Student: The target is a death domain-containing protein from Ditrysia: MEVLKDFENADTISIDTLALEEMLQEERAKEISQLNLLSKKVCYLHTSLLYYRNPKSKMGSACYEAWRTLVKWAGGSPNTWKDLGYALGIVQADLDYITNAVKEDPADVVLKVFMQNEKATLDKILDAFVKMKRYDILKALEDPLSDLAQFFHKDDSGYHSNNTKEIISYTKDLPDDLPPALNKKYVLRSKDPNRPKQPVMKPQPKKDDESEKSDGPTLFLSYAEDGIATAYNIKYYISNWTDILGVKVITLNDRREEVFQNPEKFIREYFEKADFVVPIVTAGYIQEIRSHNPTMPSTSDNLDCKYVNFIYNLIINHYIHASGCMNMKVRSVLPQDSVNVLRDITMYPDLMPWTFENDFDEQFKAFLNKDYS

The starting design is a 69-residue minibinder: MTQEEKDQALYREAARVYQERGRTEDRIIDLFRDNPEKSEEIEKEIDELFEERDELFEEAYDLLERVGQ

Predicted starting complex, target first:
């Protein structure tokens, strides 16, 4: 990298330019060859691997060091992380959001967005820096990525192949082409689930300026037929709260006229505006979100029950693409008589219960007072 | 103690563990929100909280594996 810059500035050095030019070209050819070899070693390693944390293992240390080096260099100037995001194919709307909303470690957020893509392999990050002509960053990444790659490639020596087989077995349980965030089956069944859902892609749910109608937060309820009674109880508890200003509860059934005009537009709008989406996780709720036809509404007369699957698709999309597999938007409620659904919920980390119905009046109120007074 | 009573106790304990996992995740989110300039100390705390969150998930999963029989 510095050699290329020195060569560009050497327009004032004319006398031995042929010999110097040949030396610089030979050096560039060596660097390009080393980058090609590294790219081949990491082309099947998913970017989510950078977020594996195990301080007691050499592989965990290598993952952390590779992540730290990448975030440091990509975050080192105001333009680098944005150019990286663009080169990785992140849509402009998401880059604009990161620019305006994320003040710390935007490069880390870019990586978290990128790793939601099922084909987000480490070689594509190297290709992005080649496109950006950032050979200084590529040089800094050579050692960390080479050290990481050694855990996933068999050497010819047999003695240390046990570690290589263990690492390969780990990656064999996680198909390279599957979306990491939709790989819940493999992650939740593995006792070593350091998948890309770990680090937060966007650090917080932001308070919306749309809350000017009330000083309190907006809650958007989602429930199936067997959750109607719990939804009523939640509204009843909230209506009796005197020490929290203006908590607004949105249900589709209370807004029937607006919903009928354009159901999908209304739901998307209020999903975005809500501070929290509150699923009431019952057996019926789980049955609805397991539907193989997620665009077909249920036959329920209650509009909330009709659109459970549609709202869940917004939840999972937000969990994957906006929150980096962290539950920033969703605060689910488990009805007292529904604890047996917990086995089903292990496959849905975005729905893991945040509170019980019996505790909602105390715990959810305390949560809202503390964070949104 | 009947199998049903054992299973309900396991479910309740797993639910409690999942709730604690949710609170741990909320703490991570708060640290990101409250610390736009992540120091090395804050990064270490976040990493420890991620490990705690994952341990809580494993604890709940193990409890649920014991059900039913």
């Amino acid at each position: 990298m510095e050699v290329l810059k020195d060569f560009e500035n050497a327009d004032t050095i004319s006398i031995d330019t042929l010999a110097l030019e040949e030396m610089l070209q030979e050096e560039r050819a060596k660097e390009i060859s080393q980058l090609n070899l590294l790219s081949k070693k990491v082309c099947y390693l998913h970017t989510s691997l950078l977020y594996y944390r195990n301080p007691k293992s050499k592989m965990g240390s290598a993952c952390y060091e590779a992540w730290r080096t990448l975030v440091k260099w990509a975050g080192g100037s105001p333009n680098t992380w944005k150019d990286l995001g663009y080169a990785l194919g992140i849509v402009q709307a998401d880059l604009d959001y990161i620019t305006n909303a994320v003040k710390e470690d935007p490069a880390d957020v870019v990586l978290k967005v990128f790793m939601q893509n099922e084909k987000a392999t480490l070689d594509k990050i190297l290709d992005a820096f080649v496109k950006m002509k950032r050979y200084d960053i590529l040089k800094a990444l050579e050692d960390p990525l080479s050290d990481l790659a050694q855990f996933f490639h068999k050497d010819d020596s047999g003695y240390h192949s046990n570690n290589t087989k263990e690492i390969i077995s780990y990656t064999k349980d996680l198909p390279d082409d599957l979306p990491p965030a939709l790989n819940k089956k493999y992650v939740l069944r593995s006792k070593d689930p350091n998948r890309p859902k770990q680090p937060v892609m966007k650090p917080q749910p932001k308070k919306d300026d749309e809350s000017e109608k009330s000083d309190g937060p907006t809650l958007f309820l989602s429930y199936a037929e067997d959750g109607i009674a719990t939804a009523y109880n939640i509204k009843y508890y909230i209506s009796n709260w005197t020490d929290i200003l203006g908590v607004k509860v949105i249900t589709l059934n209370d807004r029937r006229e607006e919903v009928f005009q354009n159901p999908e537009k209304f739901i998307r709008e209020y999903f975005e505006k809500a501070d929290f989406v509150v699923p009431i996780v019952t057996a019926g709720y789980i049955q609805e979100i397991r539907s193989h036809n997620p665009t077909m509404p249920s036959t329920s007369d209650n509009l909330d029950c009709k659109y459970v699957n549609f709202i869940y698709n917004l939840i999972i999309n937000h969990y994957i693409h906006a929150s980096g597999c962290m539950n920033m938007k969703v605060r689910s409620v488990l009805p007292q008589d529904s604890v047996n659904v917990l086995r089903d919920i292990t496959m849905y980390p975005d729905l893991m219960p945040w509170t019980f119905e019996n505790d909602f009046d105390e715990q959810f109120k305390a949560f809202l007072n503390k964070d949104y007074s | 103690m009947t199998q049903e009573e054992k299973d309900q106790a396991l479910y309740r304990e797993a639910a409690r563990v999942y709730q604690e996992r949710g609170r741990t995740e909320d703490r991570i989110i708060d640290l990101f929100r409250d610390n736009p300039e992540k120091s090395e100390e804050i990064e270490k705390e976040i990493d420890e909280l991620f490990e705690e969150r994952d341990e809580l998930f494993e604890e709940a999963y193990d409890l649920l594996e014991r059900v039913g029989q």

How does it sit?

Tutor: All structures and binding effects here, however plausible, are computed rather than measured. The binder's first helix makes most contacts. Its Y11, A15 and Y18 lie against target V339, F356 and P353, respectively. Its R23 and D26 hydrogen-bond to target W354, and D26 forms a salt bridge with target R331. From the second helix, F50, F57, Y61 and L64 meet target M326, M352, T346 and L342.

Student: Binder Y18 rests on target L342, M352 and P353, while R53, in the second helix, grazes target C325 and M326. Would Y18W with R53A likely compromise the binder's hold?

Tutor: Yes, likely so, and the starting design remains the parent. The mutant has no reliable placement. Tryptophan may be too bulky here, but either mutation could be responsible.

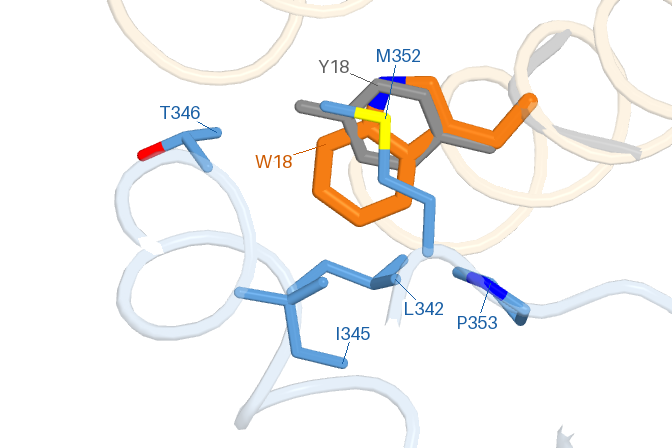
Y18W is shown near target L342, M352 and P353, with the old side chain gray, the new one orange and target residues blue. Only one of the repeated predictions is pictured each time, with dashes for its possible hydrogen bonds; the description keeps to bonds found in a majority of the models.

Student: Binder I29, in the first helix, touches target M328. Is I29M likely to gain or lose affinity?

Tutor: Likely to lose it. No clear binding arrangement emerges; perhaps branched isoleucine fits better than a longer, more flexible chain.

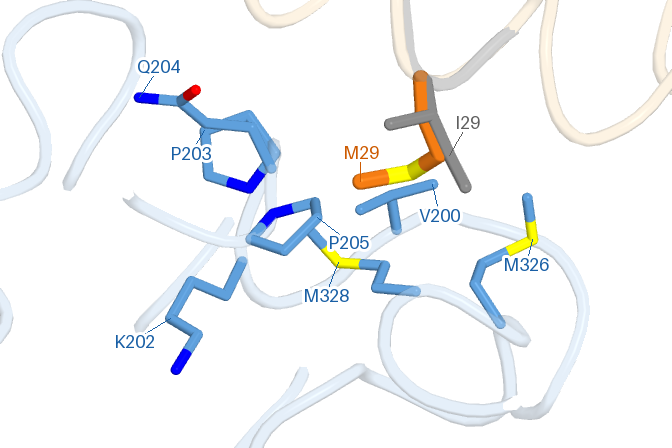
I29M is shown near target M326 and M328.

Student: Binder A15 sits against target F356. Tell me if A15L compromises binding.

Tutor: Yes, binding is predicted to suffer. The mutant's position is uncertain, but this spot plausibly has room for a methyl group and too little for leucine.

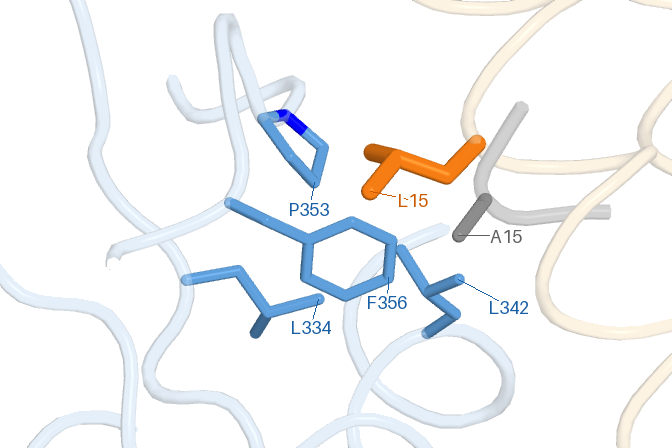
A15L is shown near target L334, L342, P353 and F356.

Student: In the binder's first helix, E25 touches target M326 and hydrogen-bonds to the backbone of target N327, while F32 has no steady partner. Would E25K with F32M likely loosen the hold?

Tutor: Yes, it probably would. There is no dependable structure to inspect. Lysine may forfeit the hydrogen bond that glutamate accepts, though the two mutations cannot be separated.

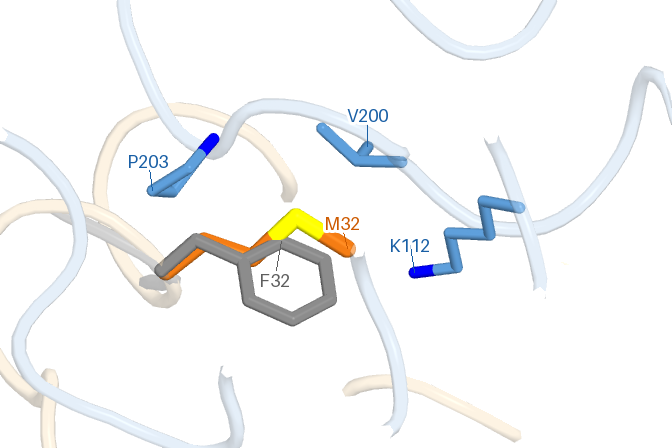
F32M is shown near target K112, V200 and P203.

Student: Binder R23 lies against target W354, hydrogen-bonding to its backbone and to target Q363. Further along the helix, R33 brushes target P203. Assess whether R23E with R33G gains or loses affinity.

Tutor: It likely loses a great deal, and its placement is unresolved. Glutamate cannot replace arginine as a hydrogen-bond donor, and glycine may weaken the helix, so both could contribute.

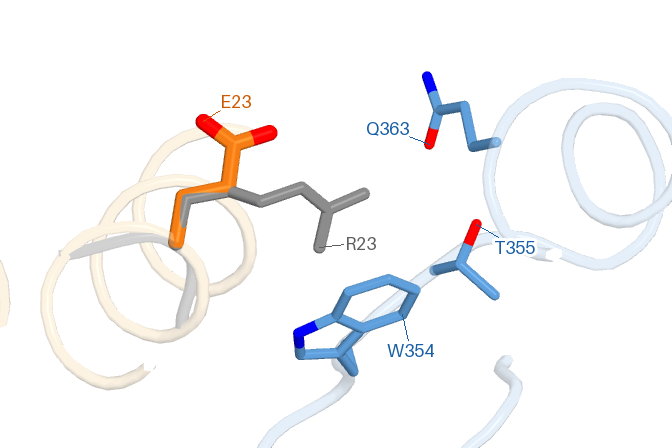
R23E is shown near target W354, T355 and Q363.

Student: Binder Q19, in the first helix, touches target T355 and hydrogen-bonds to target Q363. Tell me if Q19M compromises binding.

Tutor: It doesn't; predicted binding strengthens greatly, and this mutant becomes the parent. The binder shifts, and M19 nestles against target L334, P353, W354, T355 and F356. A flexible, nonpolar chain apparently gains more from this largely hydrophobic patch than it loses with the hydrogen bond.

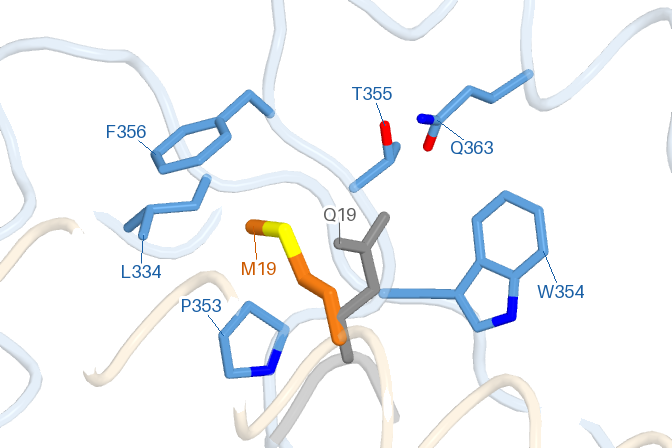
Q19M is shown near target L334, P353, W354, T355, F356 and Q363.

Student: Binder Y18 contacts target L342, M352 and P353, while N35, in the binder's loop, has no lasting contact. Would Y18I with N35H likely compromise the hold?

Tutor: Unlikely; the hold would probably tighten, and both join Q19M in the parent. The binder resettles, with I18 keeping target M352 and P353 but leaving L342, and binder F32 reaching target M326. A smaller hydrophobic residue may allow better seating, consistent with the tryptophan mutant, though N35H could also contribute.

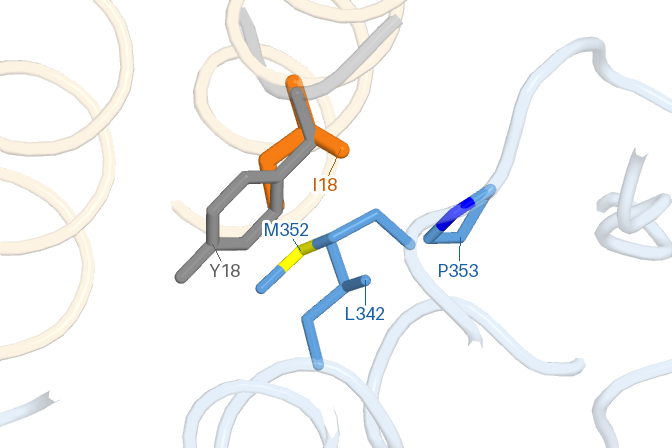
Y18I is shown near target L342, M352 and P353.

Student: In the binder's first helix, G22 skims target W354, and E25 still engages target M326 and N327. Is G22S with E25P likely to gain or lose affinity?

Tutor: Likely to lose heavily, with no trustworthy placement. Proline may distort the helix while removing glutamate's hydrogen bond, and serine might crowd target W354.

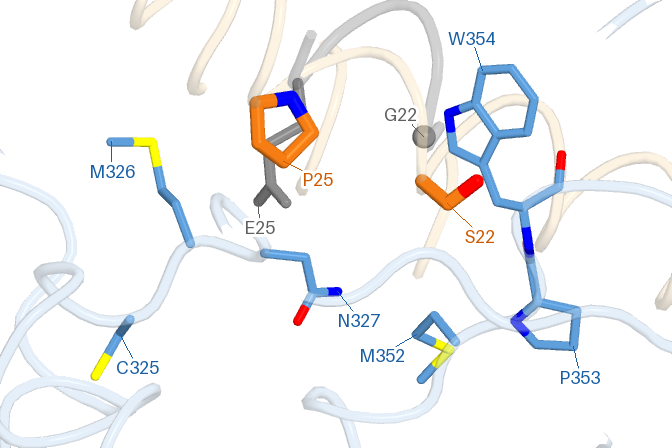
G22S and E25P are shown near target M326, N327 and W354.

Student: Binder E58, in the second helix, makes no consistent target contact. Tell me if E58F compromises binding.

Tutor: No, predicted binding is about the same, and the parent is kept. The binder shifts and F58 meets target T69, but this contact outside the main site seems to add little.

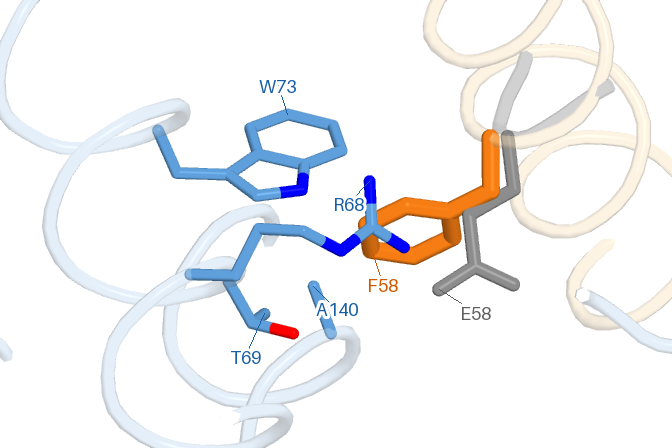
E58F is shown near target R68, T69, W73 and A140.

Student: Binder A14, in the first helix, just reaches target L342. Would A14K likely compromise the hold?

Tutor: Yes, probably severely. K14 lies against target T346 and hydrogen-bonds to it, but the binder moves and its L64 loses target L342. Accommodating a long, charged chain may cost more than the new bond repays.

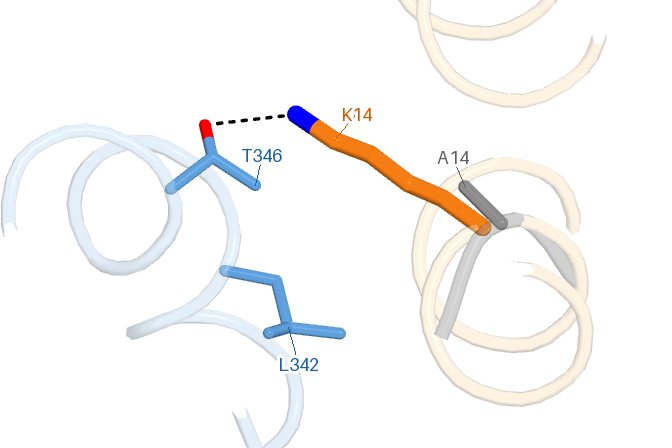
A14K is shown near target L342 and T346.

Student: Binder A14 and R21, on the same helix, only graze target L342 and M352, respectively. Assess the affinity of A14S with R21I.

Tutor: It is likely to fall sharply. No convincing arrangement emerges, and those light contacts don't explain the drop. Position 14 may dislike polar residues, as lysine also suggests, but R21I could be responsible.

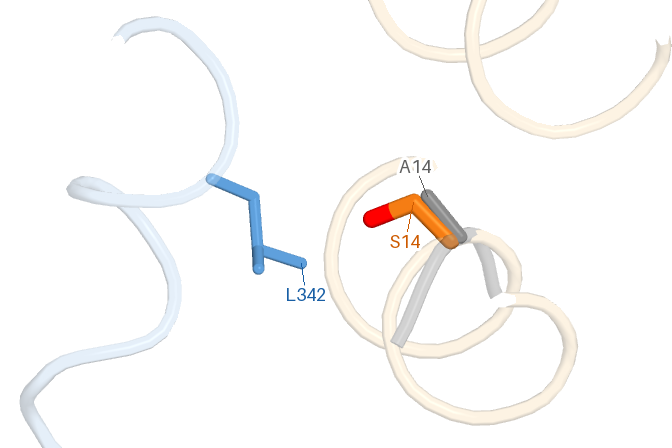
A14S is shown near target L342.

Student: Binder I29 now touches target M326 and M328, and binder F50 also rests on M326. Tell me if I29E with F50I compromises binding.

Tutor: Yes, binding is expected to weaken. E29 keeps target M328 and forms a salt bridge with target R331. However, the binder shifts, and its positions 25, 29 and 50 all lose their packing against target M326. That loss probably outweighs the added charge pair.

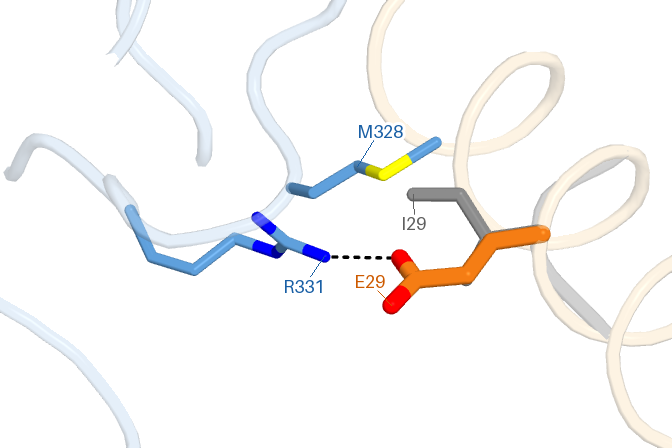
I29E is shown near target M328 and R331.

Student: Binder F32 leans on target M326 in the parent. Would F32S likely compromise the hold?

Tutor: Unlikely; the hold probably stays about the same, and the parent is retained. S32 has no steady partner, but the binder moves so that its D54, F57 and Y61 meet target Y52, M59 and F152. These contacts may offset the loss.

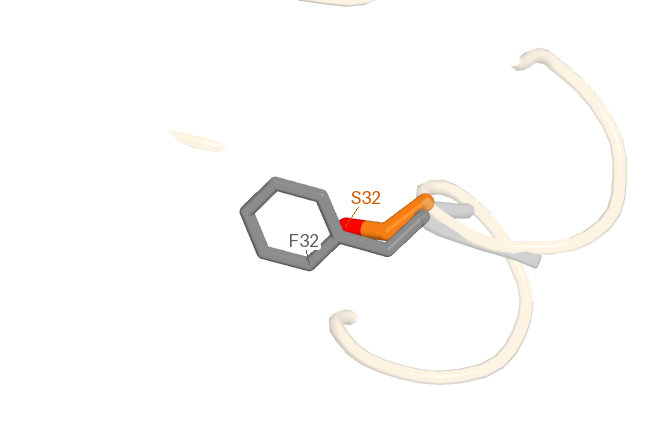
F32S is shown with no target residue close enough to draw.

Student: Which design comes out best?

Tutor: The one carrying Y18I, Q19M and N35H, which has a confidently modelled interface and is predicted to bind far better than the start: MTQEEKDQALYREAARVIMERGRTEDRIIDLFRDHPEKSEEIEKEIDELFEERDELFEEAYDLLERVGQ

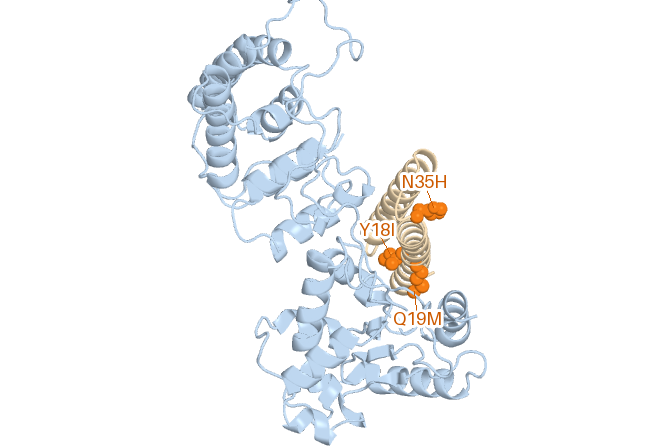
The final complex shows the target in pale blue and the binder in pale orange, with Y18I, Q19M and N35H as orange spheres.

Student: What does this target want from a binder?

Tutor: Most clearly, the predictions favor methionine at binder position 19, against target L334 and the stretch from P353 to F356. Nearby, they favor alanine at binder positions 14 and 15, and probably a compact hydrophobic residue at 18. Binder I29 and F50 cover target M326, while Y11, F57, Y61 and L64 extend the packing. The favored design also keeps polar links from its R23, E25 and D26 to target W354, N327 and R331, though their individual worth is untested.

The predictions argue against extra bulk at binder positions 14 and 15 and against replacing I29. Less certainly, since the mutations come in pairs, they disfavor tryptophan at 18, charge reversal at 23 or 25, and helix-breaking substitutions in the first helix. A new hydrogen bond or salt bridge seems a poor trade when hydrophobic packing is lost with it.